Target, an MTH1187 family thiamine-binding protein: MSVIMEFAIFPIDKGEHVSQYVKKVVEMIDTLPCKSQLTPMGTIVECDTMDECLAVISKANAILEQDAERVYCTATFDNKPGKKDQMEHKIKAVRGE

Starting design, an 81-residue minibinder: GPTWEDFMDVYGELASAVWEIEKTGDVDAPIRRVREVIERARRYGYTLEELRKIERAMLPAFPERVRARVQREIREVIESS

Predicted starting complex, target first:
């Protein structure tokens, strides 16, 4: 069904300028179809799959590592996978079993 | 309560402290700034639970040799009433 990720990613070596770099990440996230929200604890992103959440992190890291000597990222995930029984049942029905 | 800009102030200052300790070896001044930013975070309206979450998230970014001291300094601010 959905994976909710709360994450924060930022360059370690940019001192007072950290926000201008993180702004690039926020702008990239805004271009994605995933629902997102900025909060006082980081960014919440809701994706359909865990792989999509990991891709968001990978893209964010790629943006920052172009200019940063060290990038730090934290993430927590609440994964409520699709109804496995319903997916398995549907797969069996398609195969004519 | 706190804003995303307040979050950036807190994490930015913590990141700055990490970098200074890592690159210069100075410990006292950056840890003092860590303490100051956590005090500021309380004034922004972060709850004790939120501050503990920030501590857990950022502590591994600090060099291992200073983690116990950083944790102690943060906890003193968080747990003061």

The site is a largely nonpolar surface with charged edges. Helix 1 of the binder lies across it, with Trp4 against target Val22 and Leu38, Tyr11 and Ala15 over target Phe10, and Val18 and Trp19 beside target Ile12. Helix 3 covers target Met41 and Tyr72. Salt bridges join binder Glu22 to target Arg70 and binder Lys53 to target Glu6.

All structures and binding effects here come from computed models of the complex, not from measurement. Each step mutates the binder, starting from the best design so far, and is judged against that design.

## Step 1: Thr3 and Glu22

According to the prediction, Thr3 to Val with Glu22 to Lys binds far worse than the starting design. Thr3, in a loop, only grazes target Pro40, whereas Glu22 pairs with target Arg70. Lysine would put like charges together, a plausible cause, but the variant cannot be placed reliably on the target.

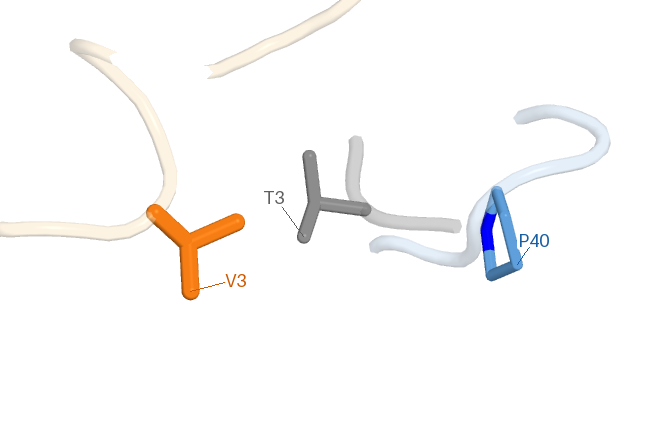
Thr3 to Val near target Pro40, overlaid on the earlier design's pose, with the old side chain gray, the new one orange and target residues blue. Each close-up shows one of several predicted models, with close polar atoms joined by dashes; a bond that most other predictions lack is treated as absent in the text.

## Step 2: Trp19 and Lys53

In the modelling, Trp19 to Tyr with Lys53 to Gly appears to compromise binding severely. The smaller ring still meets target Ile12 and Asp13 but loses Glu69. Glycine gives up the salt bridge to target Glu6 and nearly all contact with Met41. Either loss could matter.

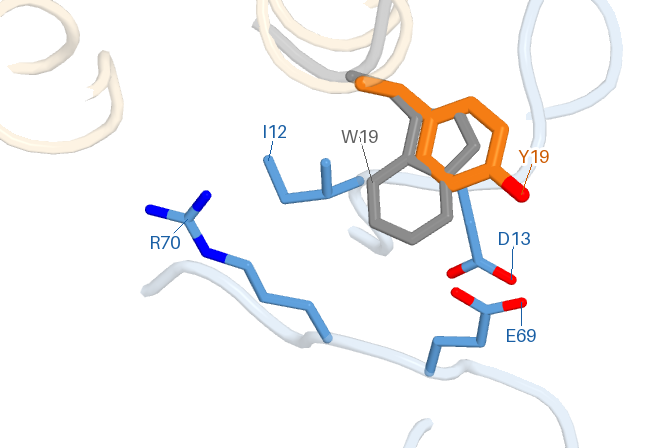
Trp19 to Tyr beside target Ile12, Asp13 and Glu69.

## Step 3: Glu22 and Glu50

The model suggests that Glu22 to Tyr with Glu50 to Tyr leaves affinity much lower. No dependable pose emerges, so we can reason only from the old contacts. Tyrosine cannot replace the charge facing target Arg70, and a ring may be too bulky where Glu50, in helix 3, rests on target Met41.

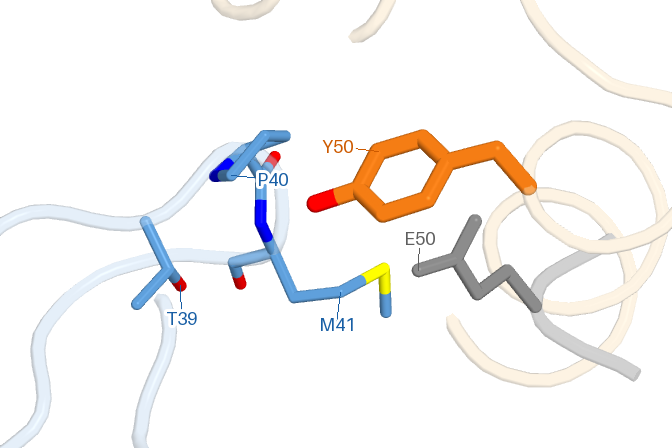
Glu50 to Tyr beside target Thr39, Pro40 and Met41.

## Step 4: Tyr11 and Ala61

For Tyr11 to Phe with Ala61 to Gly, the computed result is much weaker binding. Phe11 stays on target Phe10. Gly61 keeps the backbone hydrogen bond to target Arg70 but no longer touches Tyr72. Glycine may also loosen helix 3, although the missing hydroxyl at position 11 could contribute too.

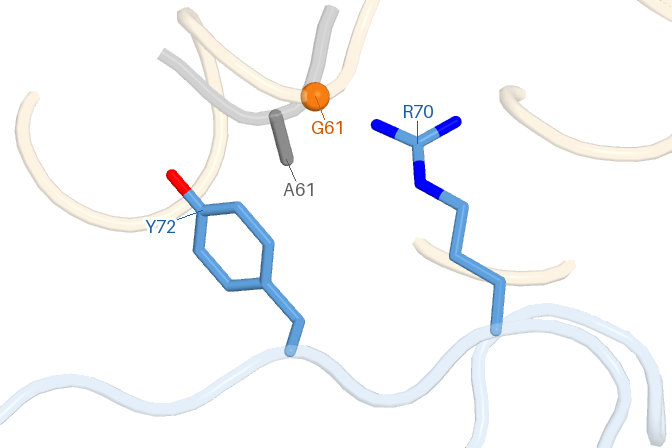
Ala61 to Gly beside target Arg70 and Tyr72.

## Step 5: Trp19 and Tyr46

Consider Trp19 to His with Tyr46 to Trp. The pair is predicted to hurt binding badly. His19 retains only target Asp13. Trp46 loses tyrosine's hydrogen bond to the backbone of target Pro40, along with its packing against Pro40 and Met41. The binder seems to lose its hold on separate parts of the site at once.

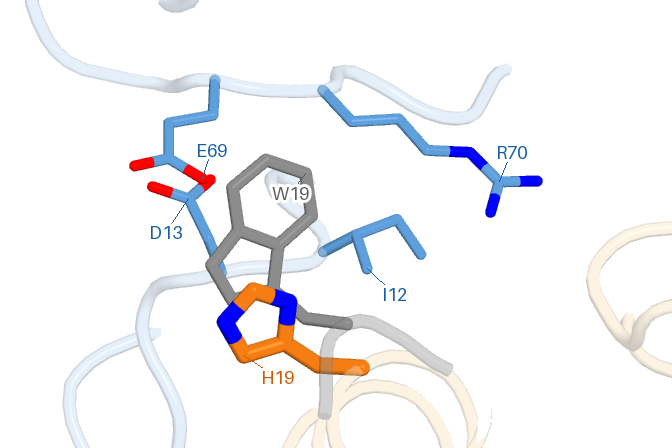
Trp19 to His beside target Ile12, Asp13 and Glu69.

## Step 6: Val18 and Met58

According to the prediction, Val18 to Ile with Met58 to Arg binds far worse. Isoleucine meets target Ile12 just as valine does. Met58 lies against target Phe10 and Tyr72, and arginine keeps only Tyr72. The likelier problem is a charge brought into an aromatic patch that suits a flexible, nonpolar chain.

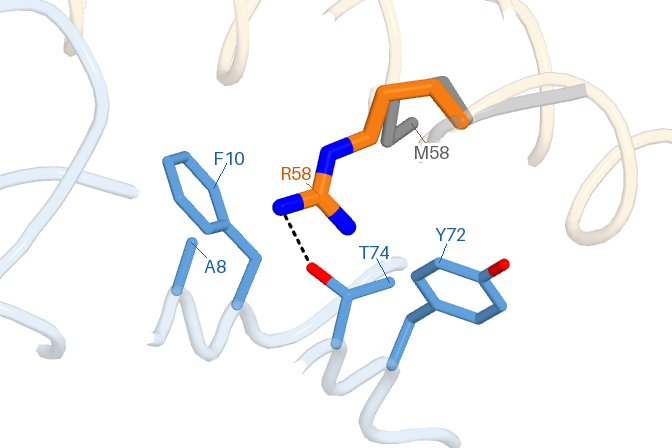
Met58 to Arg beside target Phe10 and Tyr72.

## Step 7: Gly12 and Lys53

In the modelling, Gly12 to Ala with Lys53 to Arg appears to compromise binding. Ala12 gains contact with target Val18, while Arg53 stays on target Met41 without bridging to Glu6 in this variant. Binder Pro2 and Phe7 lose contacts and Trp4 gains others. Perhaps the added methyl group shifts helix 1, but the two effects cannot be separated.

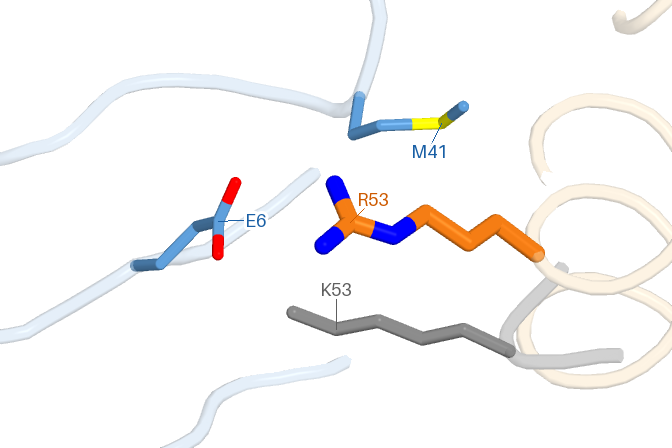
Lys53 to Arg beside target Glu6 and Met41.

## Step 8: Trp19 and Ala61

The model suggests that Trp19 to Arg with Ala61 to Met leaves affinity far lower. Arg19 hydrogen-bonds to the backbone of target Asp13 but leaves Ile12 and Glu69. Met61 reaches further than alanine, onto target Phe10 and Ile12. These gains may fail to replace the broad tryptophan ring, or methionine may itself crowd the interface.

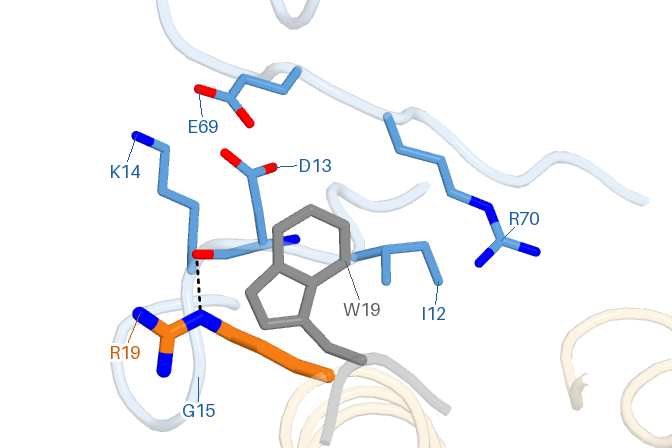
Trp19 to Arg beside target Ile12, Asp13 and Glu69.

## Step 9: Trp4 and Val18

For Trp4 to Phe with Val18 to Ile, the computed result is tighter binding. Phe4 keeps target Val22 and Leu38 and adds Val26 and Gly42, which suggests that the smaller ring settles deeper between the target's helix and strands. Ile18 remains on target Ile12, and its extra carbon may help as well. Both mutations are carried forward.

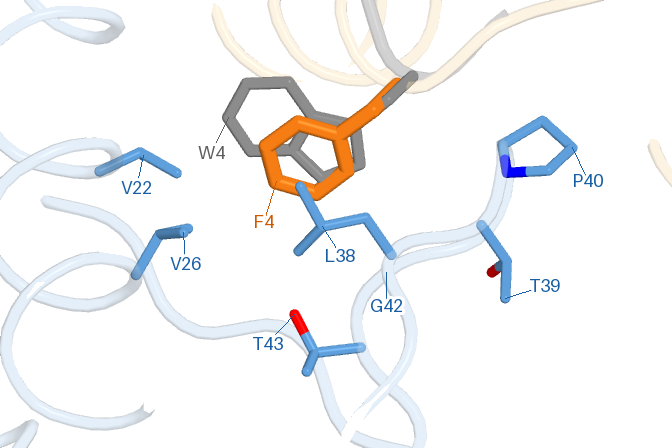
Trp4 to Phe among target Val22, Val26, Leu38 and Gly42.

## Step 10: Met8 and Ala61

Now take Met8 to Tyr with Ala61 to Met. Predicted binding falls far below that of the best design so far. In helix 1, Tyr8 trades target Ser19 and Lys23 for Phe10. Met61 reaches target Ile12 but loses the backbone hydrogen bond to Arg70, and binder Ile18 comes off that same Ile12. The larger side chains may be displacing useful contacts.

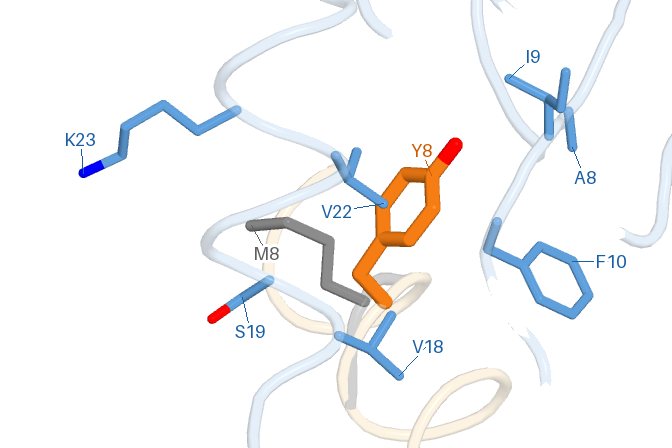
Met8 to Tyr near target Phe10, Ser19, Val22 and Lys23.

## Step 11: Thr3 and Tyr11

According to the prediction, Thr3 to Ser with Tyr11 to Arg binds far worse. Position 3 still only brushes target Pro40. Arg11 keeps target Phe10 and hydrogen-bonds to the backbone of Pro40 and Met41, while binder Pro2 and Phe7 lose packing. Burying a charge probably costs more than the new bonds return.

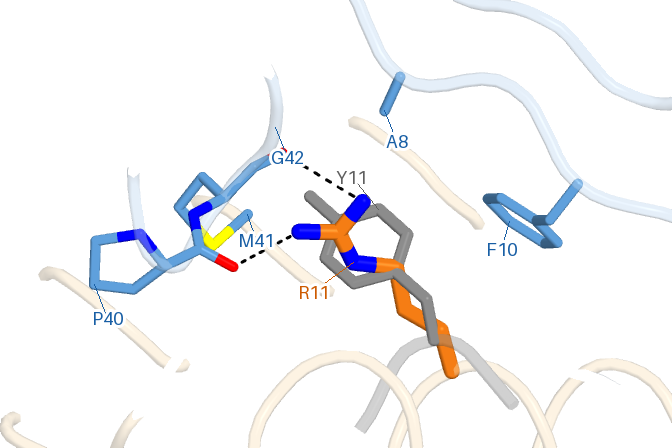
Tyr11 to Arg near target Phe10, Pro40 and Met41.

## Step 12: Met8 and Glu22

In the modelling, Met8 to Phe with Glu22 to Lys appears to weaken binding greatly, and the pose is too uncertain to read. As in step 1, lysine replaces the acidic partner of target Arg70. A rigid ring may also fit poorly where methionine lies along target Ser19, Val22 and Lys23.

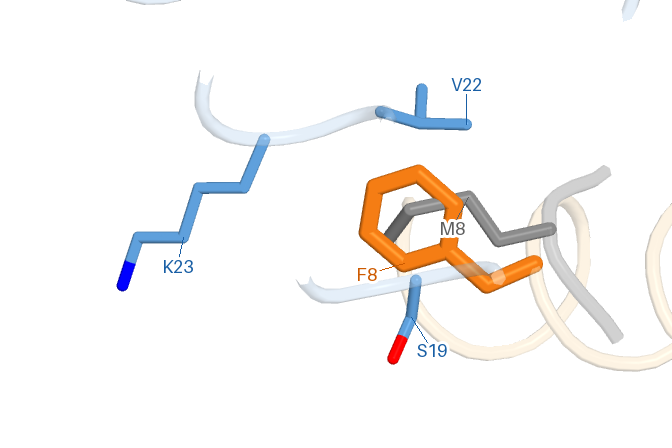
Met8 to Phe beside target Ser19, Val22 and Lys23.

## Step 13: Glu50 and Lys53

The model suggests that Glu50 to Gln with Lys53 to Arg leaves affinity higher than before. Both positions still rest on target Met41, and Arg53 keeps the salt bridge to target Glu6, so the contacts do not explain the gain. Arg53 lacks that bridge in step 7, a reminder that a mutation's behaviour depends on the rest of the design. Both mutations are kept.

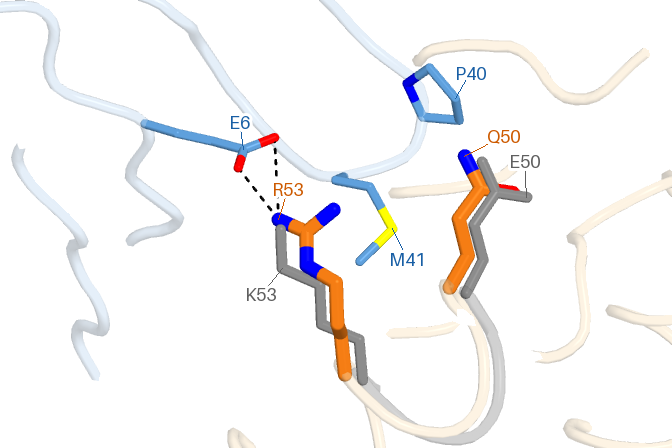
Glu50 to Gln and Lys53 to Arg beside target Glu6, Pro40 and Met41.

## Step 14: Phe4 and Ala15

For Phe4 to Arg with Ala15 to Asp, the computed result is much weaker binding, with no trustworthy placement of the binder. Phe4 occupies the pocket around target Val26 and Leu38, and Ala15 sits against target Phe10 and Ile12. Both mutations would press charges onto nonpolar surface, and either might be enough to disrupt it.

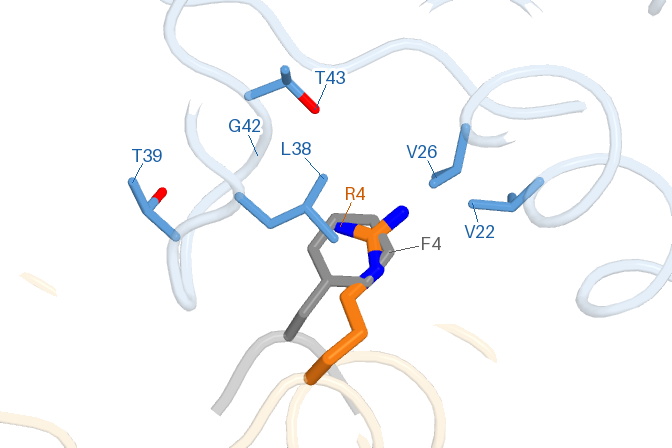
Phe4 to Arg near target Val22, Val26 and Leu38.

## Step 15: Pro2 and Phe4

Let's turn to Pro2 to Leu with Phe4 to Thr. The pair is expected to hurt binding severely. Leu2 loses proline's contact with target Pro40, and Thr4 reaches only target Leu38. Threonine is presumably too short to fill the pocket, though the change in the loop may share the blame.

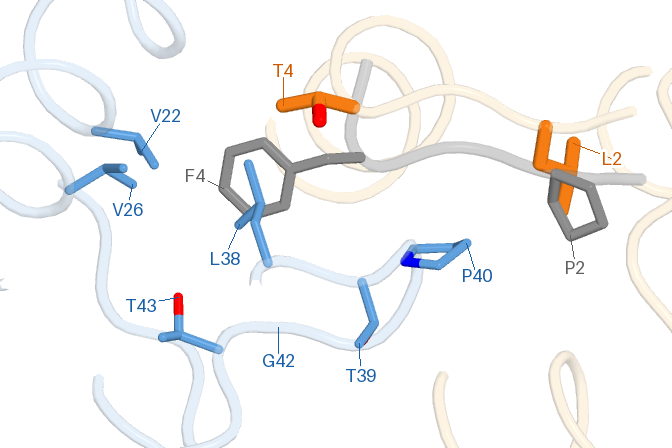
Pro2 to Leu and Phe4 to Thr near target Val22, Val26, Leu38 and Pro40.

## Step 16: Met8 and Trp19

According to the prediction, Met8 to Ala with Trp19 to Ala binds far worse. Ala8 keeps only target Ser19, and Ala19 scarcely reaches target Ile12 and Asp13. Binder Phe4 also slips away from target Val26 and Gly42. Trimming these side chains seems to cost both their own packing and the seating of helix 1.

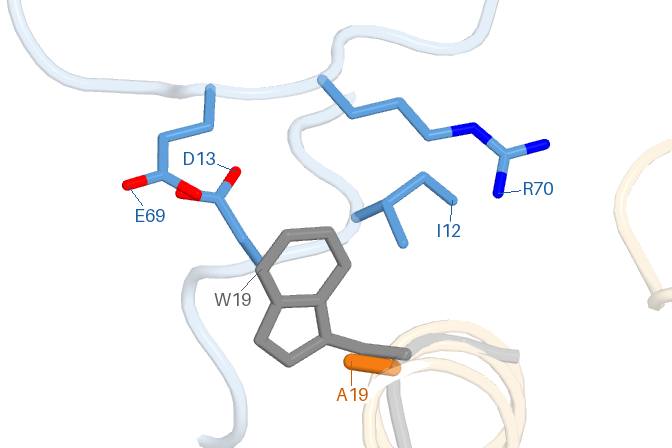
Trp19 to Ala beside target Ile12, Asp13 and Glu69.

## Step 17: Phe7 and Glu13

In the modelling, Phe7 to Leu with Glu13 to Met appears to boost binding. Leu7 keeps target Pro40 and Met41 but releases Gly42 and Ala8, the latter now covered by binder Tyr11. Glu13 has no lasting contact, whereas Met13 lies against target Glu16. Removing an acid near an acid may help, as may the repacking around leucine. Both mutations are kept.

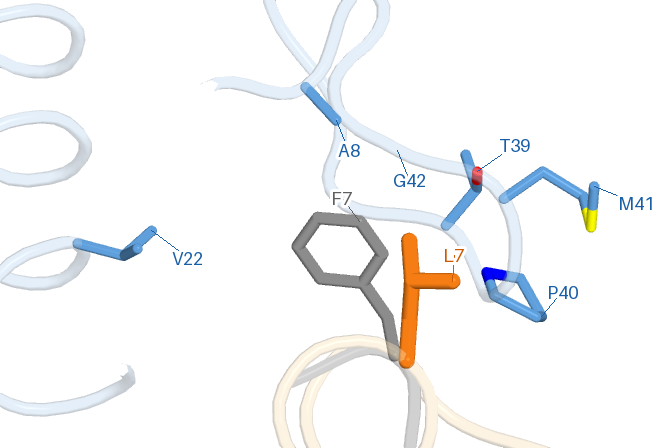
Phe7 to Leu near target Ala8, Pro40, Met41 and Gly42.

## What the target wants

The best design overall is predicted to bind far better than the start. It combines Trp4 to Phe, Phe7 to Leu, Glu13 to Met, Val18 to Ile, Glu50 to Gln and Lys53 to Arg.

Final design: GPTFEDLMDVYGMLASAIWEIEKTGDVDAPIRRVREVIERARRYGYTLEQLRRIERAMLPAFPERVRARVQREIREVIESS

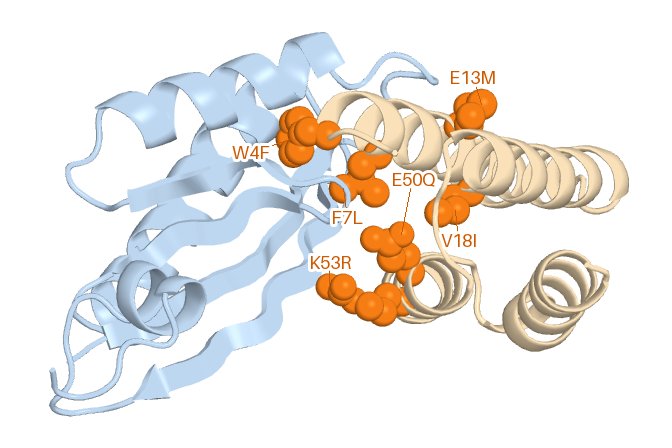
The final complex, with the target pale blue, the binder pale orange and side chains that differ from the start as orange spheres.

Because the mutations come in pairs, preferences at single positions are inferences. Along helix 1, the predictions favor largely nonpolar side chains of well-matched size. These are phenylalanine at 4 in the pocket of target Val22, Val26 and Leu38, leucine at 7 on target Pro40 and Met41, and flexible methionines at 8 and 13. Tyr11, a small Ala15, Ile18 and a broad Trp19 cover target Phe10 and Ile12, while Met58 and Ala61 from helix 3 meet target Tyr72.

Around this core, the predictions favor an acid at 22 for target Arg70, a base at 53 for target Glu6, glutamine at 50 against target Met41, and tyrosine at 46 to bond with the backbone of target Pro40. They disfavor charges at binder positions 4, 11, 15 and 58, short side chains at 4, 8, 19 and 53, and rings at 8, 22 and 50. Every variant that replaces Trp19, Glu22 or Ala61 is predicted to bind far worse, even when it makes new contacts.